Side-chain changes in an antibody Fv directed at a Sporomusa Spo0E-like protein

The starting design was an antibody Fv, modelled with loops from both chains lying against the helices of a Spo0E-like sporulation regulatory protein from Sporomusa. All structures and outcomes described here were computed, and none was measured in an experiment.

Target: MCGMNWYREEMERAEEDLNRLNELLVMLEERYKLSPDADPSILAGLSSDIIAVYKEIRWRKDMLLTPKSPQDK

Starting design: VH: QVQLQESGPGLVKPSETLSLTCSISGVIGLIEEVSWIRQSPGKGLEWIGYIDGLGDSSYNPSLKSRLTISVDTSKNQFSLKITSVTAADTAVYYCASSTLTGGDALAYWGQGTPVTVSS VL: EIVLTQSPATLSVSPGGRASLSCRASQSVGSYLSWYQQKPGQAPRLVIYGASKRATDISPRFSGSRSGTDFNLTISRMQSGDFAVYFCQQSLVYPYTFGQGTKLEIK

Predicted structure:
């Protein structure tokens, strides 16, 4: 019983972090799409940020595995 | 504006390999993500797996031993292979993309391609 | 894996009426719950994502809500184009899973 309450709280915190990261990813992708004429260094920075946020989201989703979740990724 | 389209043989013999391609036209985002989903007649939807333009993937464990999902980013093409098929693999197969929707909700879908596994 | 249970299996509503569809998750999926509409012979179409956010070009007559692991899709002032099968899907934990569907039909 105690472990389930703790686990629920951890999942809620992880969800909140993921929500913020997903909103950031959408904003960065939209900025990248709307800036085709931007300075190449700015576009490179946006590209790097998009990739970093995307990988962070994927890593965090992989770490959300329950004891019964798939283990291969 | 964004369009996904599945292609491949509609009839596959048992024990052979089902092979499908998803082509994407239009701009989804910097990192493209594609999921494969199938739907059996009279049944619900089953997520097969996902791959992104970086080559990272995740597979449904129920199919993992028979499944390969791949990407050719130069052609904007995503491929699905399922080996050793049986009648249970008969379904309509969709590719779908979650890029720009956040949270992996599938905003763009292909029209679907029916695949029958039969002798 | 996370099981999504939809109810009812079939819901009959008169045009102009209000429909409420339920999806219950076997464990927390947070707000990583989306709803899809599917008409015969067509691919699913995203209606709601993030539990409550409407997809592009979706009428404000559609709304989604969450209470813990219980999710609802509500359609107000039903129009002919709203009669379809609706699926919920979770996208928090691999493998992603769909509910079995609710058929929304004309009364």
């Amino acid at each position: 019983m105690c472990g389930m309450n703790w686990y629920r709280e951890e999942m809620e915190r992880a969800e909140e972090d993921l929500n913020r990261l997903n909103e950031l990813l959408v904003m960065l992708e939209e900025r990248y799409k709307l800036s085709p004429d931007a300075d190449p260094s700015i576009l490179a920075g946006l590209s790097s940020d998009i990739i970093a946020v995307y990988k962070e989201i994927r890593w965090r989703k992989d770490m959300l595995l329950t004891p019964k979740s798939p283990q291969d990724k | 504006q964004v369009q996904l389209q599945e292609s491949g043989p509609g009839l596959v013999k048992p024990s052979e390999t089902l092979s499908l391609t998803c082509s994407i036209s239009g701009v989804i985002g910097l990192i493209e993500e594609v999921s494969w989903i199938r739907q059996s007649p009279g049944k619900g939807l089953e997520w097969i797996g996902y791959i992104d333009g970086l080559g990272d993937s995740s597979y449904n464990p129920s199919l993992k031993s028979r499944l390969t999902i791949s990407v050719d980013t130069s052609k904007n093409q995503f491929s699905l292979k399922i080996t050793s098929v049986t009648a249970a693999d008969t379904a309509v197969y969709y590719c779908a993309s979650s890029t720009l929707t956040g949270g992996d909700a599938l905003a763009y879908w292909g029209q679907g391609t029916p695949v029958t596994v039969s002798s | 894996e996370i099981v999504l249970t939809q109810s009812p299996a079939t819901l009959s509503v008169s045009p102009g009426g209000r429909a409420s569809l339920s999806c219950r998750a076997s464990q927390s999926v947070g707000s990583y719950l989306s709803w899809y509409q599917q008409k015969p012979g067509q691919a699913p179409r995203l209606v709601i994502y993030g539990a409550s956010k409407r997809a592009t070009d979706i009428s404000p007559r559609f709304s989604g809500s969450r209470s813990g692991t219980d999710f609802n899709l509500t359609i107000s002032r039903m129009q002919s184009g709203d009669f379809a099968v609706y699926f919920c899907q979770q996208s928090l934990v691999y493998p992603y899973t769909f509910g079995q569907g609710t058929k929304l039909e004309i009364k």

Numbering runs sequentially along each chain, with no antibody scheme applied. Binder residues are marked heavy or light, and the others belong to the target.

Heavy Leu30 and heavy Ile31 covered a largely hydrophobic target patch formed by Tyr32, Ser47, Ile50, Ile51 and Tyr54, and heavy Asp52 hydrogen-bonded to Tyr54. Farther along that helix, Arg58 and Lys61 met acidic and hydrogen-bonding groups from the binder. Light Tyr32 lay against Leu18 and hydrogen-bonded to Asn22, while light Arg66 paired with Glu15. Each variant was compared with its parent, the best design up to that point.

1. Changing heavy aspartate 52 to glutamine was predicted to impair binding. The aspartate had rested against target Tyr54 and hydrogen-bonded to it. Glutamine is longer and uncharged and may have fitted that space poorly, but the variant could not be placed reliably enough to tell.

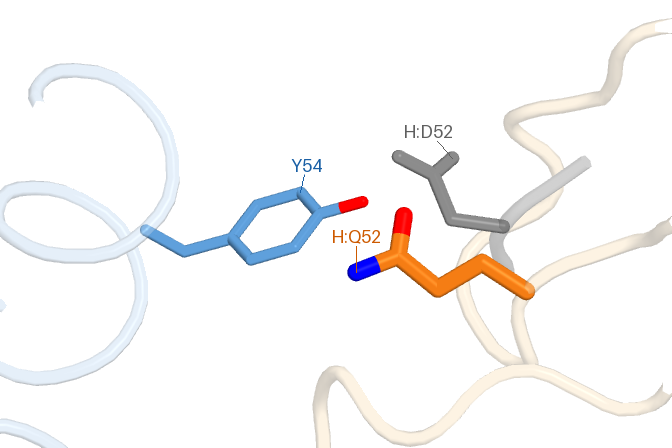
Heavy aspartate 52 (gray) changed to glutamine (orange), beside target Tyr54 (blue). The close-ups each come from a single predicted structure, whose polar contacts are dashed; only those that persist from model to model count as bonds in the text.

2. With heavy aspartate 52 changed to isoleucine, predicted affinity decreased. A branched hydrocarbon side chain cannot hydrogen-bond to Tyr54, and it puts nonpolar bulk where a short polar group had been. The modelled complex was too uncertain to show which difference mattered.

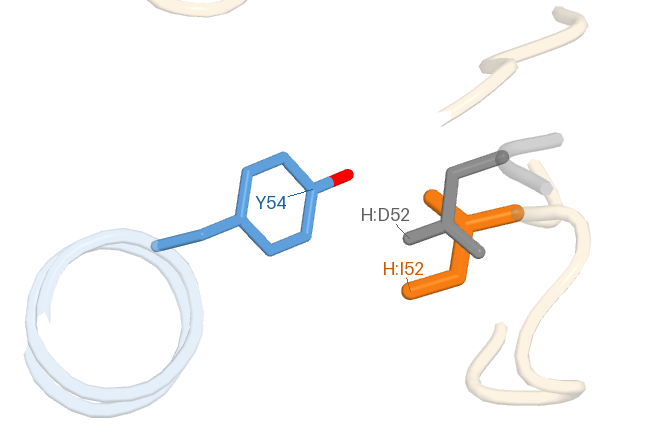
Heavy aspartate 52 to isoleucine, with target Tyr54.

3. Heavy isoleucine 31 to phenylalanine, together with light leucine 92 to lysine, gave a large predicted loss. The isoleucine had nestled against Ile50, Ile51 and Tyr54, and the leucine against Leu64. A ring might have crowded the first site, or a charge spoiled the second, but there was no dependable structure and the changes were not tried separately.

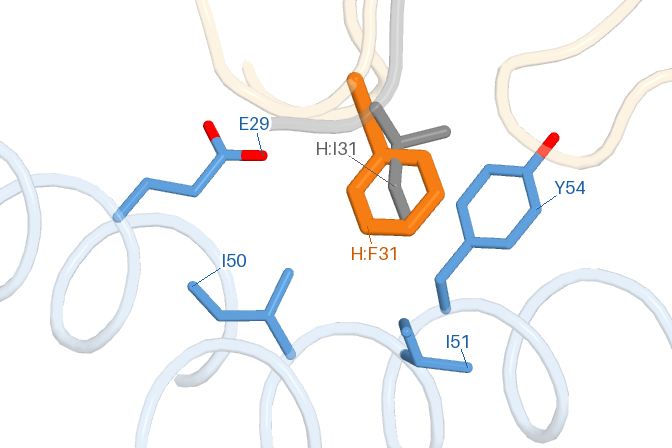
Heavy isoleucine 31 to phenylalanine, with target Glu29, Ile50, Ile51 and Tyr54.

4. Changing heavy leucine 54 to aspartate left predicted binding about the same. The binder shifted, and this position traded packing against Tyr54 for a salt bridge to Lys55, which heavy Asp52 and heavy Asp56 also reached. The backbone of heavy Leu100 gained a hydrogen bond to Lys33, while heavy Asp52 stopped packing against Tyr54. The new polar contacts perhaps only repaid the lost packing.

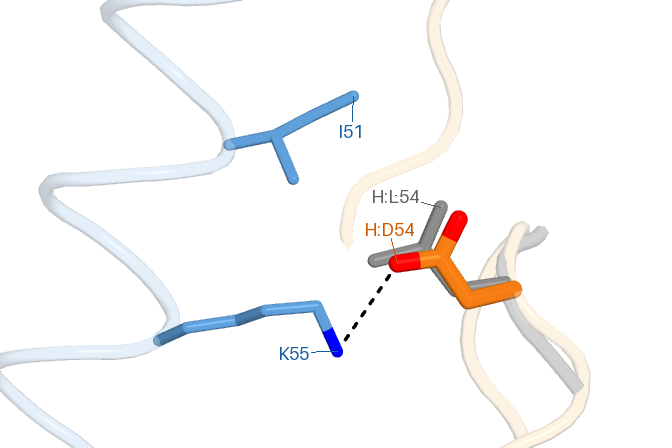
Heavy leucine 54 to aspartate, with target Ile51 and Lys55 and the old binder superposed on the new pose.

5. A variant combining heavy leucine 30 to phenylalanine, heavy aspartate 52 to serine, heavy glycine 103 to leucine and heavy aspartate 104 to asparagine was predicted to bind much like the parent. The phenylalanine kept the old neighbours and added Glu29, whereas the serine only grazed Tyr54 and the new leucine only grazed Asn22. The asparagine replaced salt bridges to Arg58 and Lys61 with a hydrogen bond to Lys61. Heavy Thr101 settled against Leu25 and Val26, so gains and losses may have cancelled.

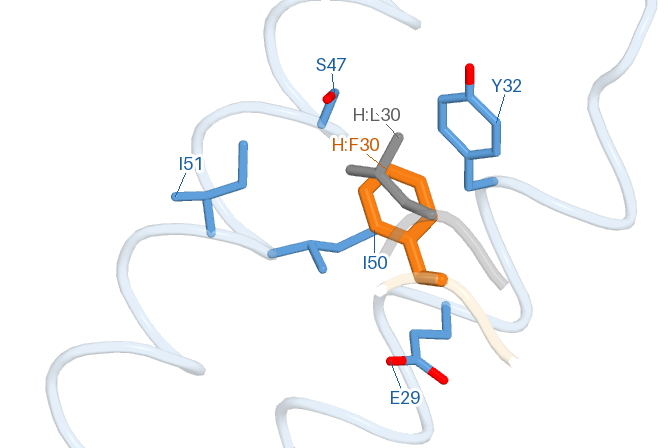
Heavy leucine 30 to phenylalanine, with target Glu29, Tyr32, Ser47, Ile50 and Ile51.

6. Light serine 91 to proline was expected to hurt. The serine had hydrogen-bonded to Lys61 through its backbone. Proline restricts backbone geometry and could have bent the loop away from that bond, although no trustworthy pose emerged to confirm it.

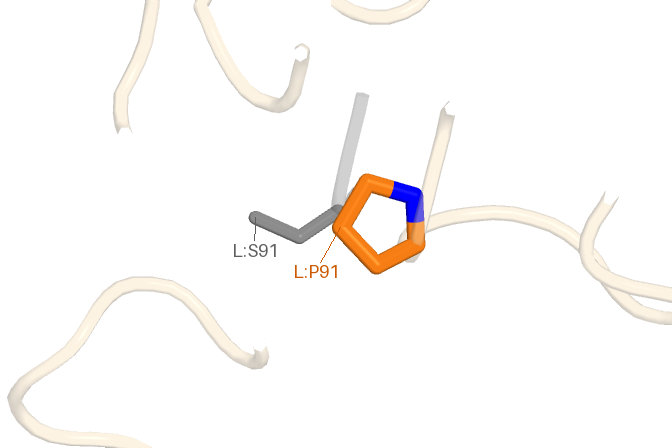
Light serine 91 to proline, with no target residue near enough to be drawn.

7. Heavy leucine 100 to tyrosine made no appreciable difference to predicted affinity. Both side chains lay against Glu29, so the larger ring and its hydroxyl apparently found nothing further to engage.

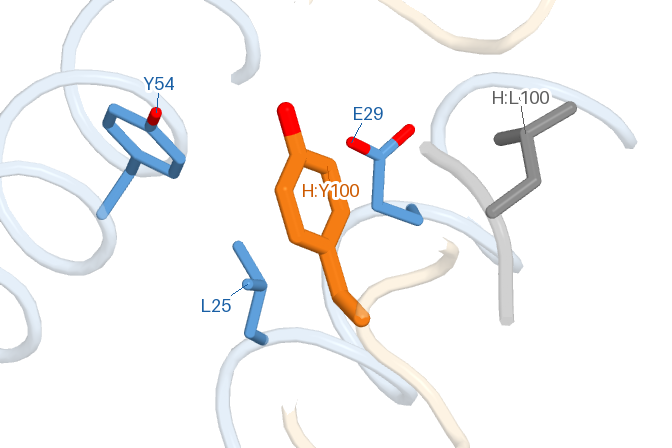
Heavy leucine 100 to tyrosine, with target Leu25, Glu29 and Tyr54 and the old binder superposed on the new pose.

8. Predicted binding held roughly steady when heavy serine 57 to threonine was paired with heavy aspartate 104 to glycine. The serine's backbone hydrogen bond to Lys73 disappeared, as did the aspartate's salt bridges to Arg58 and Lys61, and neither replacement kept a stable contact. However, heavy Leu100 reached Leu25, and heavy Thr101 reached Leu25 and Val26. Either that packing compensated or the polar links had been worth little.

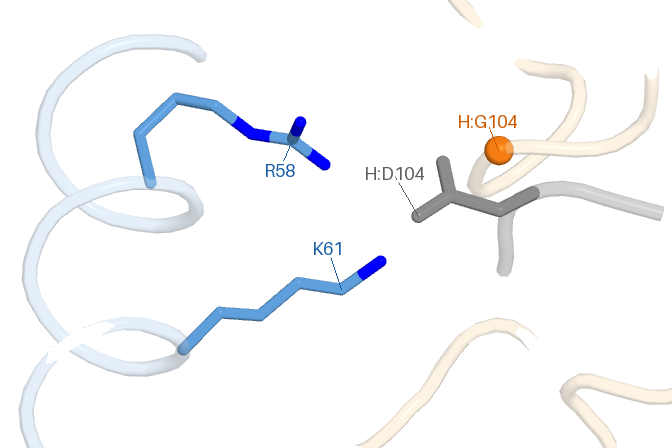
Heavy aspartate 104 to glycine, with target Arg58 and Lys61.

9. Changing light tyrosine 94 to phenylalanine was predicted to improve binding, and this variant replaced the starting design as the parent. Without its hydroxyl, the ring lost a hydrogen bond to Arg58 and merely brushed that residue. Elsewhere, heavy Val27 met Lys33, the heavy Ile31 backbone hydrogen-bonded to Glu29 and light Lys53 paired with Glu23, while light Leu92 left Leu64. The local contacts did not explain the gain, which may have come from these wider adjustments.

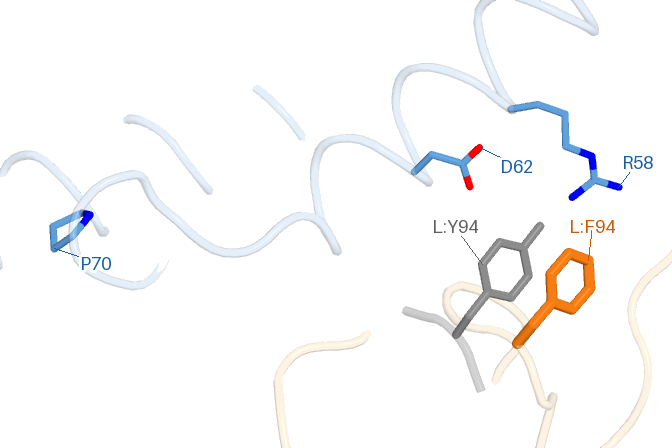
Light tyrosine 94 to phenylalanine, with target Arg58, Asp62 and Pro70.

10. With light glycine 30 to serine and light tyrosine 32 to phenylalanine, the Fv was predicted to bind worse. The serine, like the glycine, scarcely reached Glu15. The phenylalanine stayed on Leu18 but lacked the tyrosine's hydrogen bond to Asn22 and its packing against Lys61. Other contacts also lapsed, including a hydrogen bond from light Tyr96 to Arg58. The missing hydroxyl seemed the likelier cause, though it was not isolated.

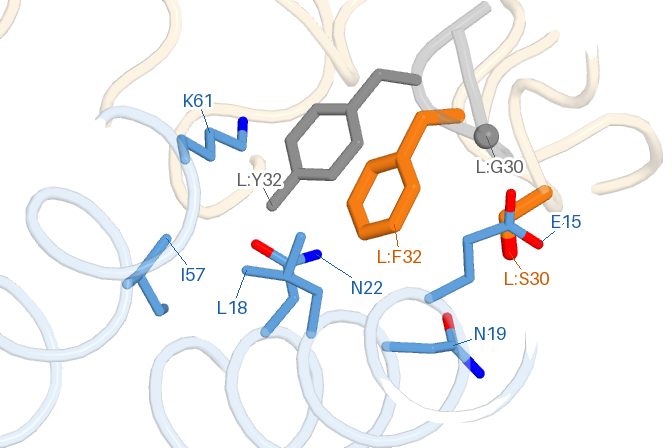
Light tyrosine 32 to phenylalanine and light glycine 30 to serine, with target Glu15, Leu18, Asn22 and Lys61.

11. Heavy glycine 53 to phenylalanine, heavy threonine 99 to glutamate, heavy leucine 100 to valine and heavy glycine 103 to leucine together produced a predicted gain, and all were carried forward. The phenylalanine reached Ile51 and Tyr54 from a previously idle position. The valine gave up Lys33, kept Glu29 and added Leu25 and Val26. The new leucine leaned on Asn22 in place of a backbone hydrogen bond, and heavy position 99 had no lasting contact before or after. Broader hydrophobic coverage was a plausible reason, but no single change could be credited.

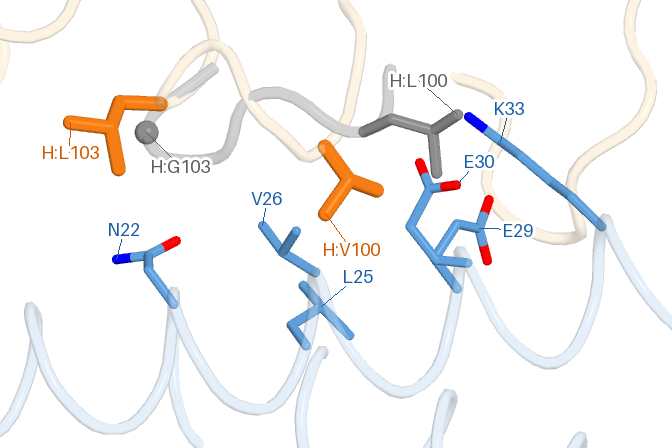
Heavy leucine 100 to valine and heavy glycine 103 to leucine, with target Asn22, Leu25, Val26, Glu29 and Lys33.

12. After heavy valine 100 to arginine, heavy threonine 101 to tryptophan, light leucine 92 to glutamate and light phenylalanine 94 to tyrosine, predicted affinity decreased sharply. In the parent, the valine and threonine had between them covered Leu25, Val26 and Glu29, the leucine had lain against Lys61 and Leu64, and the phenylalanine had no steady partner. Charge and bulk probably suited these largely nonpolar contacts badly, but the variant could not be positioned with confidence.

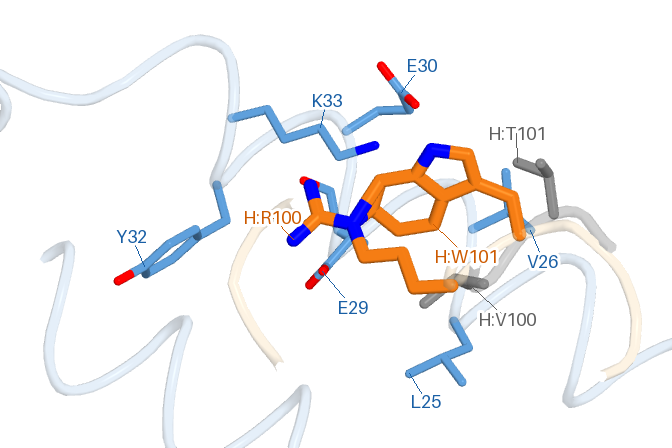
Heavy valine 100 to arginine and heavy threonine 101 to tryptophan, superposed on the parent's pose, with target Leu25, Val26 and Glu29.

13. Light serine 31 to asparagine was predicted to be essentially neutral and was not kept. The serine had skimmed Glu15, and the asparagine skimmed both Glu15 and Asn19. Neither engaged the target firmly, as might be expected at the rim of an interface.

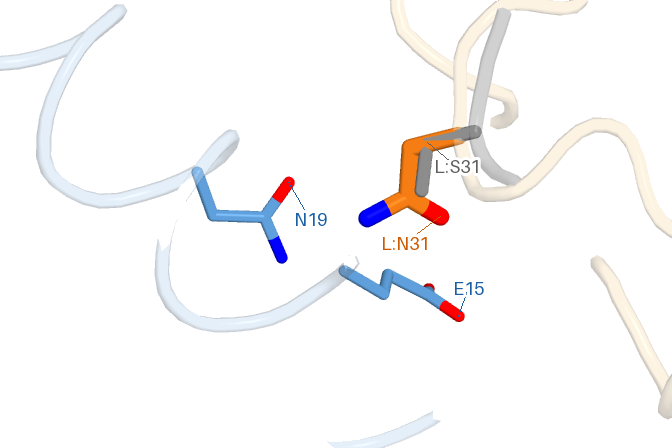
Light serine 31 to asparagine, with target Glu15 and Asn19.

14. With heavy leucine 30 to proline and light glycine 30 to phenylalanine, predicted affinity increased, and the variant became the parent. The proline lost a backbone hydrogen bond to Glu29 but kept target Tyr32, Ser47 and Ile50 and added Ile51. Where the glycine had hardly touched Glu15, the phenylalanine spread across Met11, Ala14, Glu15, Leu18 and Leu64. Heavy Tyr50 also gained a hydrogen bond to Tyr54. Covering a mostly nonpolar patch with a ring was an attractive explanation, although the proline may have contributed too.

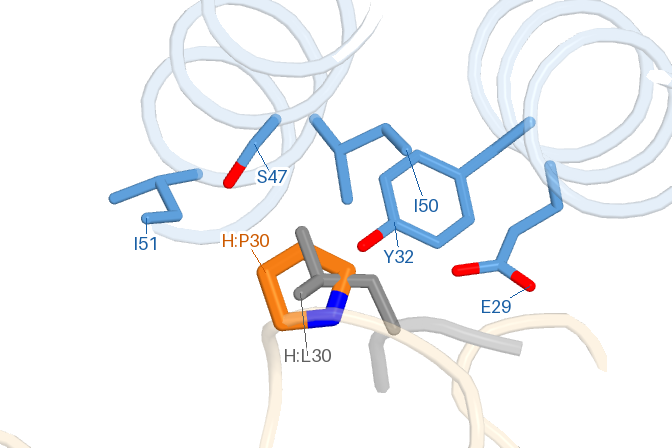
Heavy leucine 30 to proline, with target Glu29, Tyr32, Ser47, Ile50 and Ile51.

15. The combination of heavy proline 30 to leucine, heavy phenylalanine 53 to glycine, heavy valine 100 to phenylalanine and light tyrosine 32 to serine was expected to hurt. The first two changes each removed a contact with Ile51. The new phenylalanine lay on Val26, Glu29 and Glu30 instead of Leu25, and the small serine retained none of the tyrosine's contacts with Leu18, Asn22 and Lys61. Any of these losses could have been responsible.

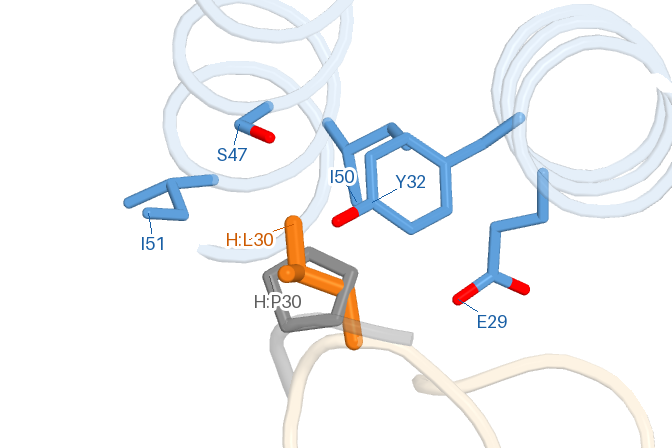
Heavy proline 30 to leucine, with target Glu29, Tyr32, Ser47, Ile50 and Ile51.

16. A variant with heavy glycine 29 to histidine and light leucine 92 to tyrosine was predicted to bind far worse. The glycine had only brushed target Tyr32, whereas the histidine pressed against Glu29 and Lys33. The new tyrosine kept Lys61 and added a backbone hydrogen bond to it, but let go of Leu64. The binder shifted, pulling heavy Ile31 off Ile50 and costing Tyr54 its hydrogen bond from heavy Tyr50 and its packing with heavy Asp52. One or both larger side chains may have levered the Fv out of a better seat.

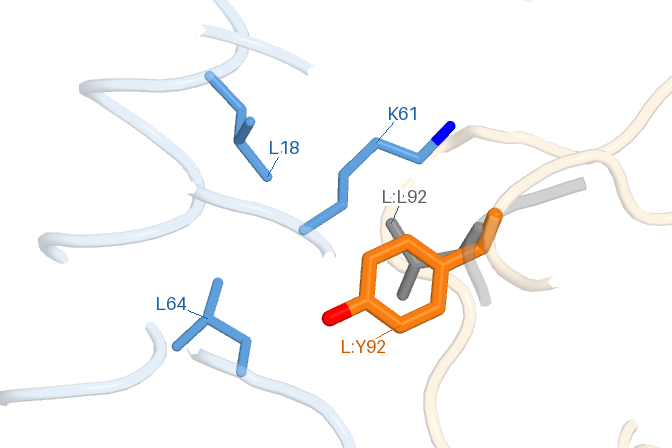
Light leucine 92 to tyrosine, with target Leu18, Lys61 and Leu64.

17. Heavy tyrosine 50 to valine left predicted affinity about where it was, and the parent was retained. The tyrosine had hydrogen-bonded to Tyr54 and lain against Arg58, and the valine did neither. Heavy Pro30 also lost Ser47, Ile50 and Ile51. New packing of heavy Ile31 against Leu25 and Glu29, and of heavy Phe53 against Tyr54, may have made up the difference.

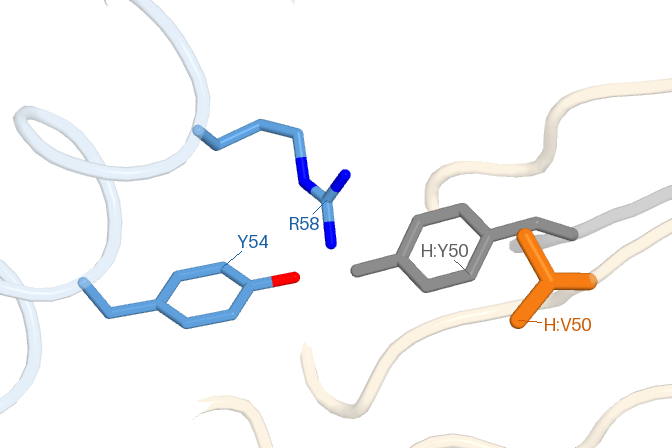
Heavy tyrosine 50 to valine, with target Tyr54 and Arg58.

18. Heavy aspartate 52 to isoleucine, now made in the current parent, brought a predicted loss. The isoleucine still lay against Tyr54 but could not hydrogen-bond to it. Heavy Pro30 and heavy Phe53 came away from Ile51, and heavy Leu54 from Lys55. Since serine had been tolerated here without that bond, albeit among other changes, disturbed packing may have mattered as much as the bond itself.

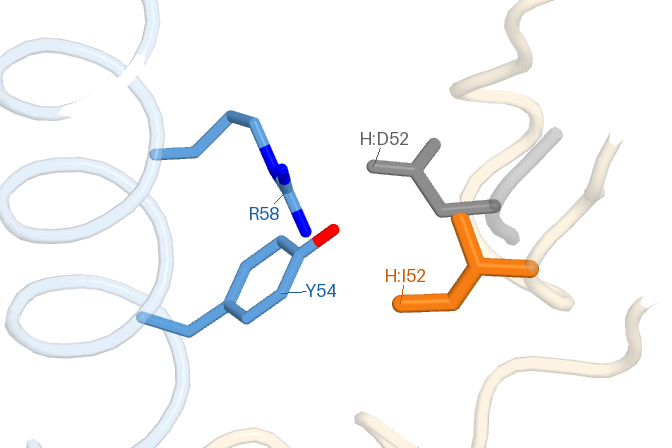
Heavy aspartate 52 to isoleucine, with target Tyr54 and Arg58.

The best design overall was variant 14, which had a confidently modelled interface and was predicted to bind far better than the starting design. It carried light Phe94 from variant 9; heavy Phe53, heavy Glu99, heavy Val100 and heavy Leu103 from variant 11; and its own heavy Pro30 and light Phe30.

Final design: VH: QVQLQESGPGLVKPSETLSLTCSISGVIGPIEEVSWIRQSPGKGLEWIGYIDFLGDSSYNPSLKSRLTISVDTSKNQFSLKITSVTAADTAVYYCASSEVTGLDALAYWGQGTPVTVSS VL: EIVLTQSPATLSVSPGGRASLSCRASQSVFSYLSWYQQKPGQAPRLVIYGASKRATDISPRFSGSRSGTDFNLTISRMQSGDFAVYFCQQSLVFPYTFGQGTKLEIK

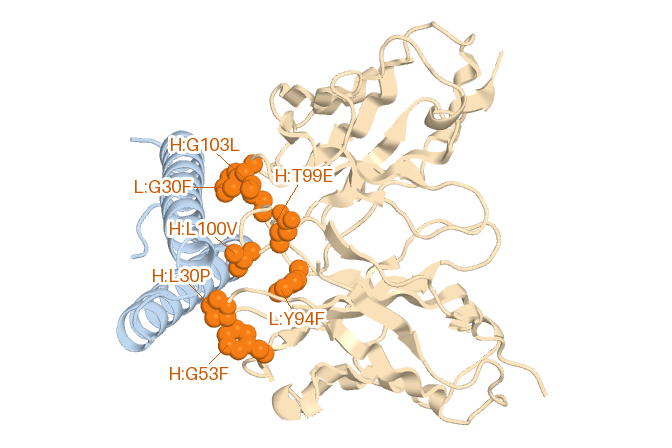
The final complex, with the target pale blue, the binder pale orange and the side chains that differ from the start as orange spheres.

For this target, the predictions favored close nonpolar coverage of the helices. Heavy Pro30, heavy Ile31 and heavy Phe53 covered the patch around Ile50, Ile51 and Tyr54, and the compact heavy Val100 and heavy Thr101 covered Leu25 and Val26. An aromatic ring at light position 30 spanned Met11, Ala14, Leu18 and Leu64, with the aliphatic light Leu92 and light Val93 continuing over Leu64 and Leu65. Most of the retained changes arrived in groups, so the support was for the combinations; only phenylalanine over tyrosine at light position 94 gave a predicted gain alone.

Among the polar contacts, the predictions favored a short polar residue at heavy position 52 beside Tyr54, a tyrosine at light position 32 reaching Asn22, and a backbone at light position 91 able to hydrogen-bond to Lys61. Extra salt bridges to Lys55 brought no net predicted gain, and those from heavy Asp104 appeared replaceable. The predictions argued against glutamine or isoleucine at heavy position 52 and proline at light position 91. Less certainly, because other changes came with them, they also disfavored charged or aromatic residues at light position 92, rings at heavy positions 29 and 31, and arginine with tryptophan at heavy positions 100 and 101.